The target is a RidA family protein from a bacterium of the Terrabacteria group. Its binding site is mostly helical, bordered by loops, and mixes charged side chains with hydrophobic patches. The binder is a nanobody (VHH), and both chains are numbered sequentially.

Target sequence: MKECIGQKPRVPYSAAVKAGGFIFVSGQLPTDANGAVQGGIREQTALCLDKVKAILEEAGSSMDKVVKTTVYITDKADFAAMNEVYVQYFPENRPSRACVVAGLVIDAKIEIEAVALQ

Starting nanobody: QVQLQESGGGLVQPGGSLRLSCTASESISKFTMVGWYRQISGKERELVARIIIKINLADYSDSVKGRFTITRDNTKNTVYLQMNSLKRGDTAVYYCNAGKLISAELYAIWGQGTQVTVSS

Computed backbone of the complex, before any changes:
Amino acid sequence: MKECIGQKPRVPYSAAVKAGGFIFVSGQLPTDANGAVQGGIREQTALCLDKVKAILEEAGSSMDKVVKTTVYITDKADFAAMNEVYVQYFPENRPSRACVVAGLVIDAKIEIEAVALQ
Amino acid sequence: QVQLQESGGGLVQPGGSLRLSCTASESISKFTMVGWYRQISGKERELVARIIIKINLADYSDSVKGRFTITRDNTKNTVYLQMNSLKRGDTAVYYCNAGKLISAELYAIWGQGTQVTVSS
């Protein structure tokens, strides 16, 4: 059974989808309410992960139930600084992870998607 | 409704110091970020300094690094901006700003602004 969470009329996707005992969180970008991106990789990483956390909590889950993350950064030189922030969100029983360099559809340094247990 | 109240603005000579305060109507631990923007006359608001709350990381614009220091006091729901070595180019309205996630969307909360004037 598929349950869509956080559908909004102005975007063609859900914030998350519950299915098969998992919650699939859409990739989070470090934009504010007006679409602006500010700060360097550390600030942008924190905002993406805060958004993942908020979506999971609204779906009845939590960060400690995350089993998979995928991290997209635009510059490999940002990898160490991204990790310094990332470990603070996953202090124990860390999820599996892919981290790759890729272009993003907006002018941001990072995008993060996640999969969690229900 | 969350409110931010700035104080501490005023007139100061070049080279002088000033301390701004921003008091929130709720715990600052509930924000993703709290900081200061400024608007120089005829320009758009620009970031001065902010704290990323979860990781307690201060972030500064290049124009103020080494001169300004942002700190917080959670027991008073207050963030401070210590401004040292002030220059005429620092003259602006300084706005407290906080980011809060509501339904996974980041909403900006702005104070009313406090004037800082650097002039002899």

All structures and outcomes here are computed predictions about the interface, not measurements. Each step alters the best design so far, the incumbent, and is compared with it.

## Step 1: G99E

Gly99 in the binder's CDR3 has no stable contact with the target. Changing it to glutamate is computed to be favorable, and G99E is carried forward. Glu99 lies against target Asp32 and Ala33 and hydrogen bonds to the Ala33 backbone, while binder Leu106 gains target Lys51. Reaching this loop seems to outweigh both the like charge of Asp32 and the loss of a backbone hydrogen bond from binder Ala104 to target Glu58.

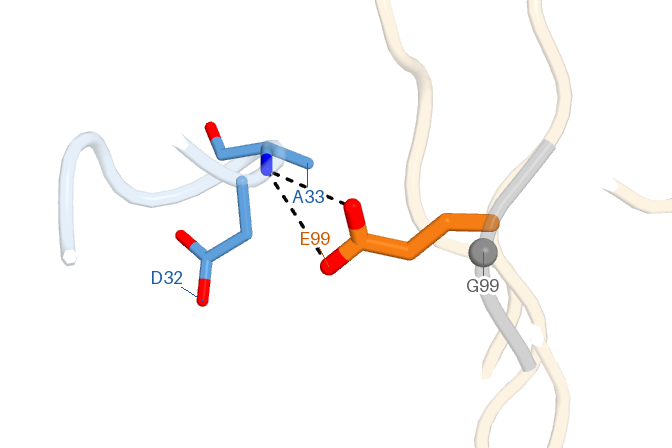
G99E beside target Asp32 and Ala33, with the old side chain gray, the new one orange and target residues blue. In every panel, a dashed line is a polar contact in that particular model; a bond that most other predictions lack is treated as absent in the text.

## Step 2: L101R+S103T+E105D

In CDR3, Leu101 rests on target Asp50, Lys51 and Ala54, Ser103 grazes target Glu58, and Glu105 meets target Lys8. Predicted binding is greatly reduced by changing all three. The variant cannot be placed reliably on the target, so there are no contacts to show which change is responsible.

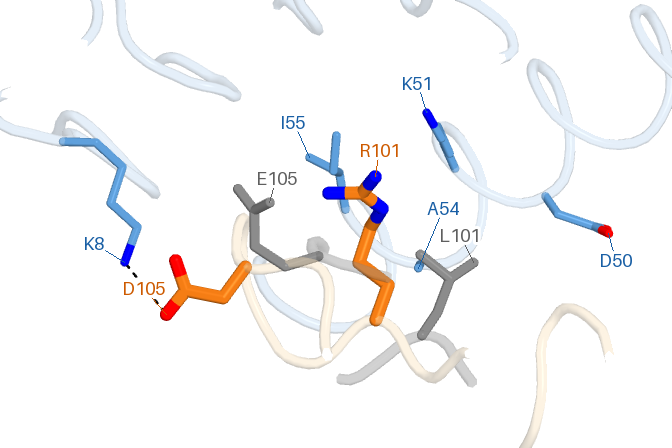
L101R and E105D with target Lys8, Asp50, Lys51, Ala54 and Ile55.

## Step 3: I52R

Ile52 in CDR2 sits against target Glu43. Arginine here is predicted to impair binding. Arg52 contacts target Ala46 and forms no salt bridge with Glu43, and the binder's framework Leu47 loses contact with target Gln38. Despite the nearby acid, this position probably suits a hydrophobic side chain.

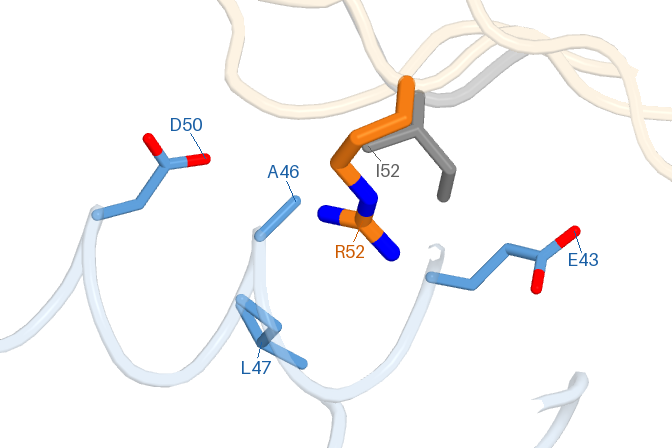
I52R among target Glu43, Ala46, Leu47 and Asp50.

## Step 4: I52F+S103G

Binder Ile52, against target Glu43, becomes aromatic, and binder Ser103, at the edge of target Glu58, loses its side chain. The predicted effect is positive, and both changes join the incumbent.

Phe52 keeps the Glu43 contact, and Gly103 only skims the helix. Binder Met33 gains target Leu47. Binder Arg50 trades its hydrogen bond to the target Gln38 backbone for a salt bridge with target Asp32, and binder Asp59 trades packing on Glu43 for a hydrogen bond to the target Gly39 backbone. The interface may be settling into a better fit, but neither change can be credited alone.

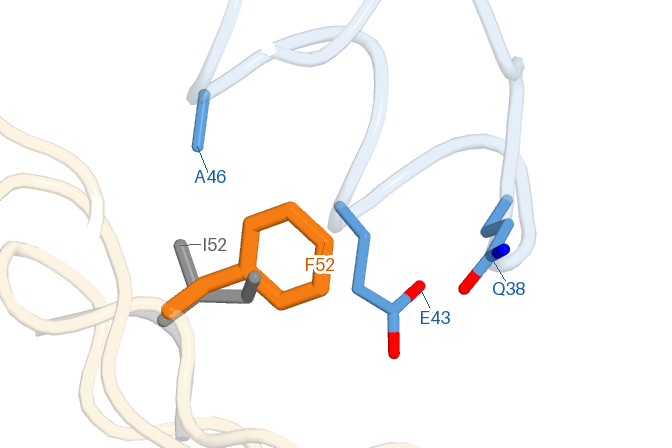
I52F near target Gln38, Glu43 and Ala46.

## Step 5: M33I

Met33 in CDR1 touches target Asp32 and Leu47. Isoleucine is disfavored by the calculation. It keeps only a faint contact with target Leu47, probably because the shorter, branched side chain lacks methionine's reach.

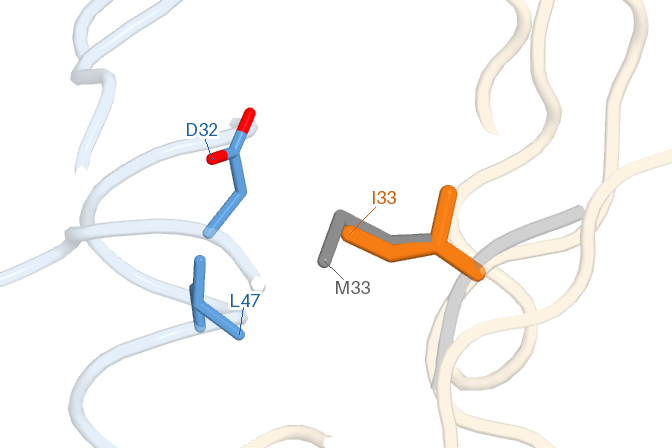
M33I with target Asp32 and Leu47.

## Step 6: K54S+I55V+L106F

In CDR2, Lys54 lies against target Asp50, and Ile55 against target Ala46 and Val85. In CDR3, Leu106 contacts target Asp32, Ala33 and Lys51. Predicted binding is essentially unchanged by the three changes, and the incumbent stays.

Ser54 hydrogen bonds to Asp50, Val55 shifts to target Gln88 and Tyr89, and Phe106 adds target Leu47. Losses may offset these gains: binder Met33 and Glu99 stop packing against Asp32, and binder Asp59 loses its hydrogen bond.

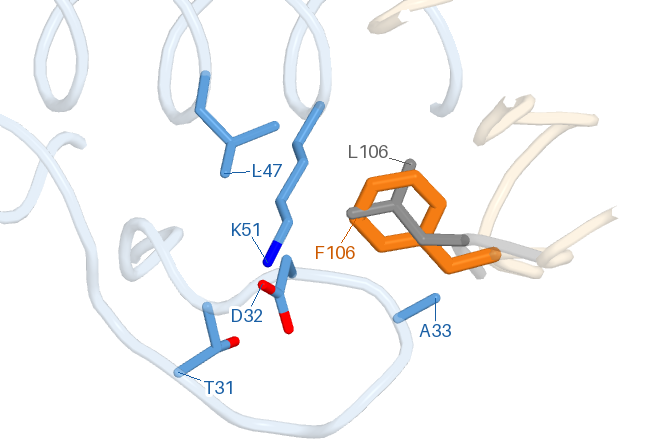
L106F among target Thr31, Asp32, Ala33, Leu47 and Lys51.

## Step 7: A108G

Ala108 in CDR3 only brushes target Ala33. Removing its methyl group is computed to be unfavorable. Gly108 makes the same marginal contact, so the contacts do not explain the result. Glycine may make the loop too flexible.

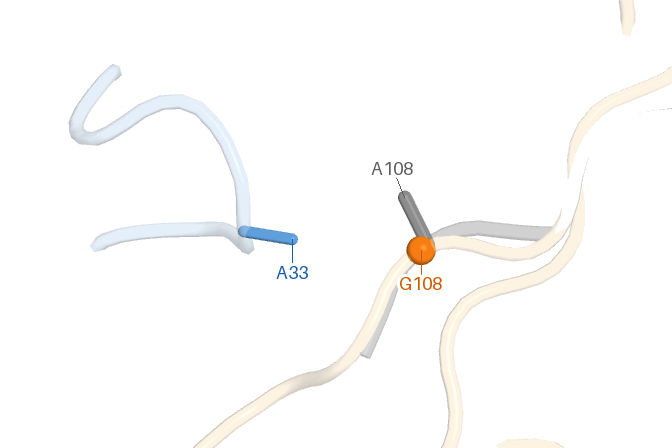
A108G next to target Ala33.

## Step 8: A58P+E105D+L106F

Ala58 in CDR2 just reaches target Glu43, binder Glu105 forms a salt bridge with target Lys8, and binder Leu106 sits on target Asp32, Ala33 and Lys51. The predicted effect is about neutral, and none of the changes is kept.

Pro58 remains peripheral, Asp105 keeps the salt bridge, and Phe106 adds target Leu47. Binder Phe52 also spreads onto target Ala46 and Leu47. The losses of step 6 recur and may cancel the extra packing.

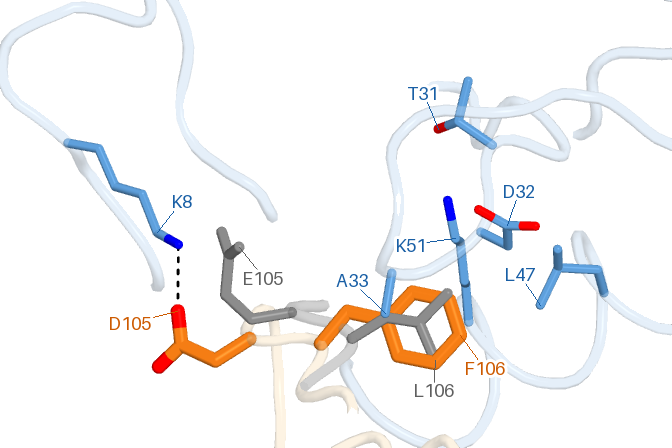
L106F and E105D with target Lys8, Thr31, Asp32, Ala33, Leu47 and Lys51.

## Step 9: L101E+L106I

Both CDR3 leucines change: Leu101, on target Asp50, Lys51 and Ala54, and Leu106, on target Asp32, Ala33 and Lys51. The pair is strongly disfavored by the calculation, and no trustworthy binding orientation emerges. A carboxylate beside Asp50 is a plausible cause, though this step does not separate the two changes.

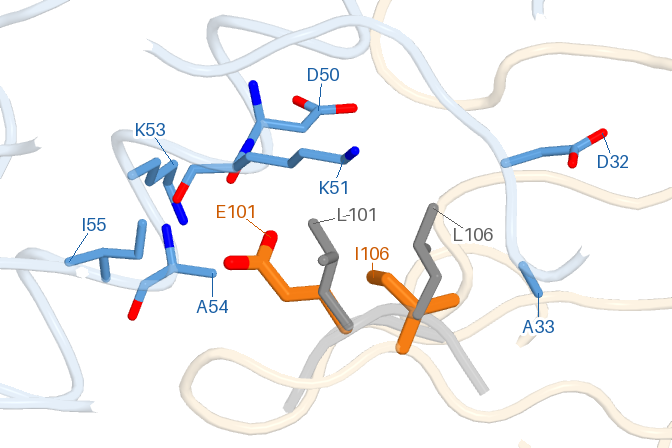
L106I and L101E, laid onto the earlier design's pose, near target Asp32, Ala33, Asp50, Lys51 and Ala54.

## Step 10: F52L+L106R

Binder Phe52 contacts target Glu43, and binder Leu106 spans target Asp32, Ala33 and Lys51. With leucine and arginine in their places, predicted binding is reduced. Both new residues keep those partners, but Arg106 brings a positive charge close to Lys51. That repulsion, the smaller side chain at 52, or both may outweigh new contacts from binder Ile55 to target Gln88 and Tyr89.

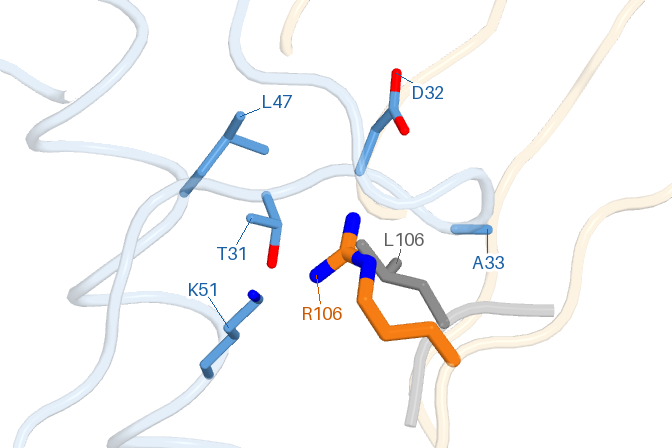
L106R among target Thr31, Asp32, Ala33, Leu47 and Lys51.

## Step 11: E105D

Binder Glu105 both lies along target Lys8 and pairs with its charge. Shortening it leaves predicted binding about the same, and the incumbent stands. Asp105 loses the packing but retains the salt bridge, which suggests that the extra methylene contributes little.

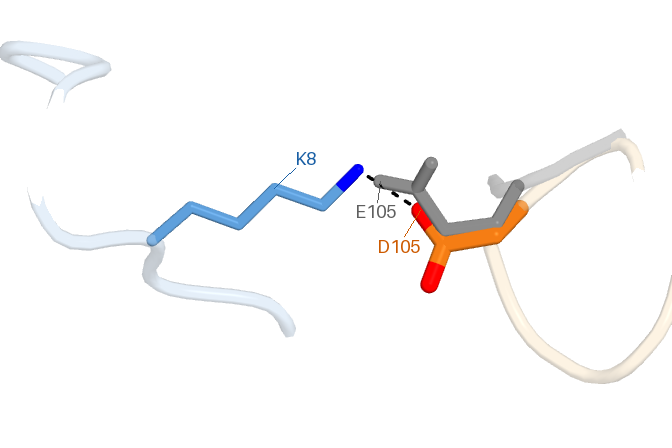
E105D beside target Lys8.

## Step 12: T32H+R50K+L57Q

Thr32 in CDR1 touches target Asp50. In CDR2, Arg50 forms a salt bridge with target Asp32, and Leu57 covers target Arg42 and Glu43. Replacing all three is predicted to impair binding severely. The modelled complex is too uncertain to read contacts from, and any of the changes could be the cause.

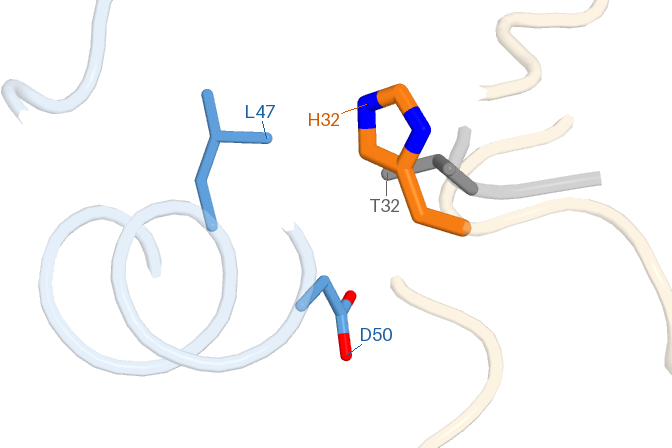
T32H near target Leu47 and Asp50.

## Step 13: M33I+A108G

This step combines earlier changes at binder Met33, which touches target Asp32 and Leu47, and binder Ala108, which grazes target Ala33. The predicted effect is strongly negative, more so than for either alone. Ile33 contacts target Leu47 but not Asp32. Binder Arg50 regains its hydrogen bond to target Gln38, while binder Asp59 loses its own to target Gly39. The two separate costs appear to accumulate.

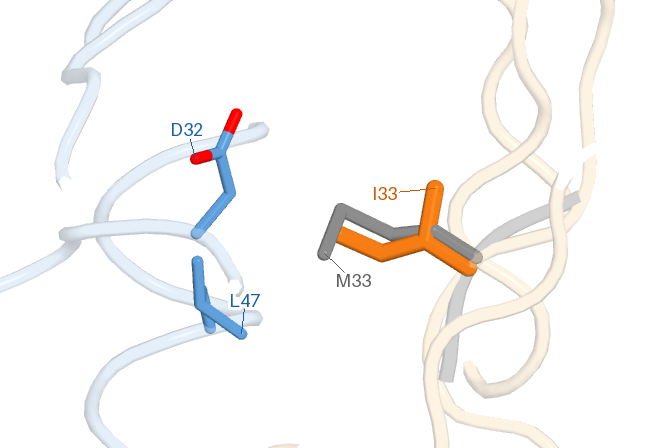
M33I beside target Asp32 and Leu47.

## Step 14: F52G+L101R

Binder Phe52 lies against target Glu43, and binder Leu101 against target Asp50, Lys51 and Ala54. Changing them to glycine and arginine is computed to be highly unfavorable, and the nanobody has no dependable placement. A likely reason is that hydrophobic packing is removed at two points along the same helix.

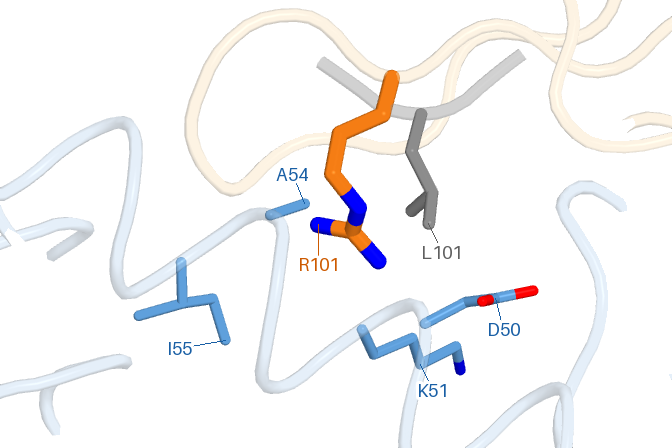
L101R with target Asp50, Lys51, Ala54 and Ile55.

## Step 15: K54S

Binder Lys54 rests on target Asp50. With serine there, predicted binding is effectively unchanged, and the incumbent is retained. Ser54 hydrogen bonds to target Asp50 and Tyr89, which may just compensate for losing a long, positive side chain beside an acid.

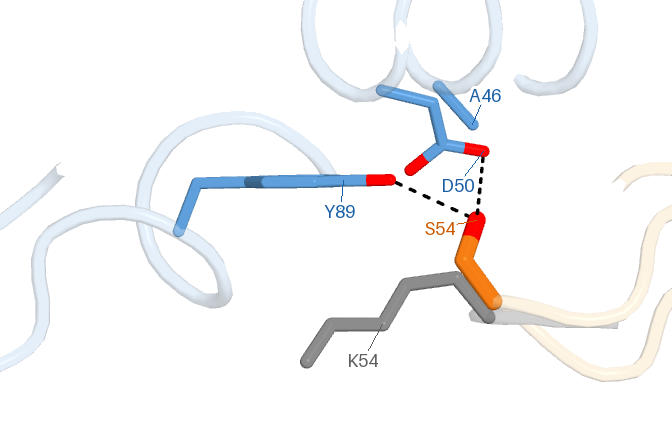
K54S near target Ala46, Asp50 and Tyr89.

## Step 16: K54S+E105D+L106F

Three binder residues change: Lys54 on target Asp50, Glu105 paired with target Lys8, and Leu106 on target Asp32, Ala33 and Lys51. Predicted binding is improved, and this variant becomes the incumbent.

Ser54 hydrogen bonds to target Asp50 and Tyr89, Phe106 adds target Leu47, and binder Phe52 extends to target Ala46 and Leu47. Asp105 now hardly reaches Lys8, and binder Arg50 exchanges its salt bridge for the hydrogen bond to the target Gln38 backbone. Binder Met33 loses Asp32, and binder Ile55 loses Ala46.

K54S and E105D are each neutral alone, and L106F appears in two neutral combinations. The gain therefore cannot be assigned to one change, and may reflect aromatic packing and serine's hydrogen bonds acting together.

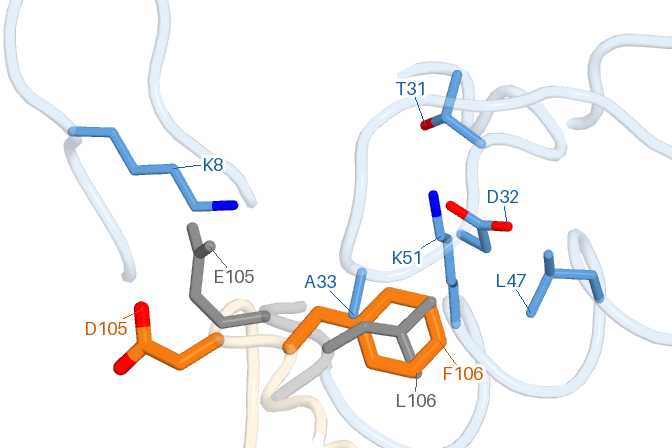
L106F and E105D among target Lys8, Thr31, Asp32, Ala33, Leu47 and Lys51.

## Step 17: D59Y

Asp59 in CDR2 sits against target Glu43, a like charge. Tyrosine is computed to be about neutral and is not adopted. Tyr59 contacts target Gly39, binder Arg50 switches back from target Gln38 to Asp32, and binder Ile55 regains target Ala46. The repulsion it removes may have cost little.

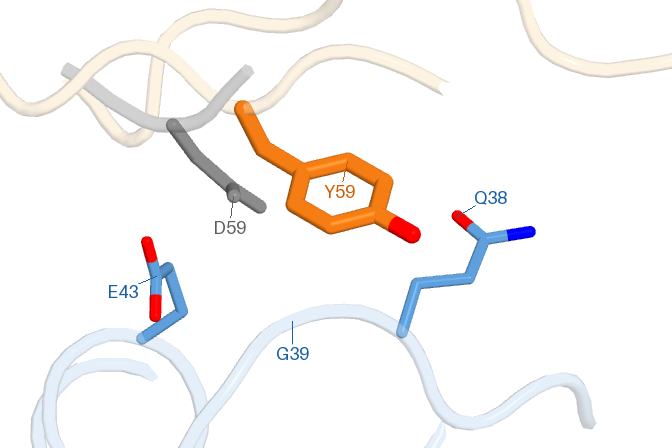
D59Y with target Gln38, Gly39 and Glu43.

## Step 18: L101E

Binder Leu101, lying across target Asp50, Lys51 and Ala54, changes on its own. Glutamate is predicted to impair binding greatly, leaving no reliable model of the complex. Lost hydrophobic packing, perhaps with repulsion from Asp50, is the likely reason. Both variants containing L101R also show large predicted losses, consistent with this patch tolerating neither charge.

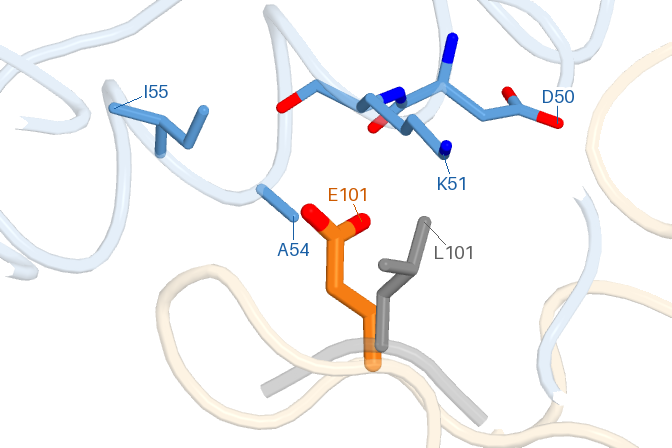
L101E, laid onto the earlier design's pose, with target Asp50, Lys51, Ala54 and Ile55.

## The resulting design

The best design overall comes from step 16 and carries I52F+K54S+G99E+S103G+E105D+L106F. Its predicted binding is greatly improved over the start, and its interface is modelled with confidence.

Final nanobody: QVQLQESGGGLVQPGGSLRLSCTASESISKFTMVGWYRQISGKERELVARIFISINLADYSDSVKGRFTITRDNTKNTVYLQMNSLKRGDTAVYYCNAEKLIGADFYAIWGQGTQVTVSS

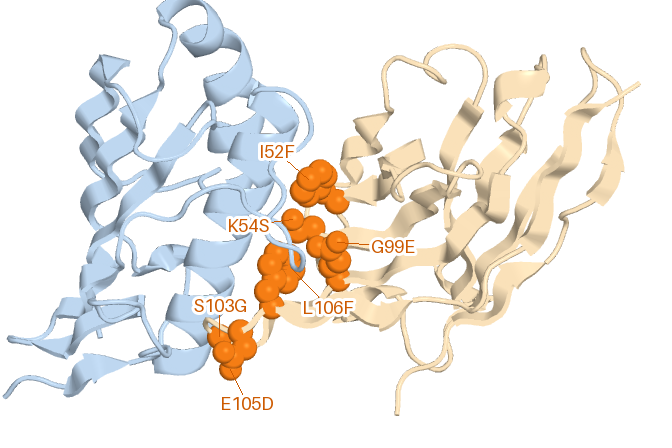
The whole final complex, with the target pale blue, the binder pale orange and side chains that differ from the start as orange spheres.

The predictions favor hydrophobic side chains along the target helix from Glu43 to Ala54, despite its many charges. Binder Leu101 is the clearest case, since every variant with a charge there fares far worse. Binder Phe52, Phe106 and the long, unbranched Met33 converge on target Leu47, although neither phenylalanine is tested alone.

Around this core, the predictions favor polar groups that hydrogen bond. Binder Glu99, reaching the target Ala33 backbone, is the only change favorable by itself. Binder Ser54 links target Asp50 and Tyr89, while binder Arg50 and framework Tyr37 engage target Gln38. There is more freedom at binder position 105, which accepts either acid, and at 59, which accepts aspartate or tyrosine.

On the binder, the predictions argue against a charge at 101, arginine at 52, isoleucine at 33 and glycine at 108. With less certainty, because they are tried only in combination, they also discourage arginine at 106, close to target Lys51, and replacing binder Thr32, Arg50 and Leu57 together.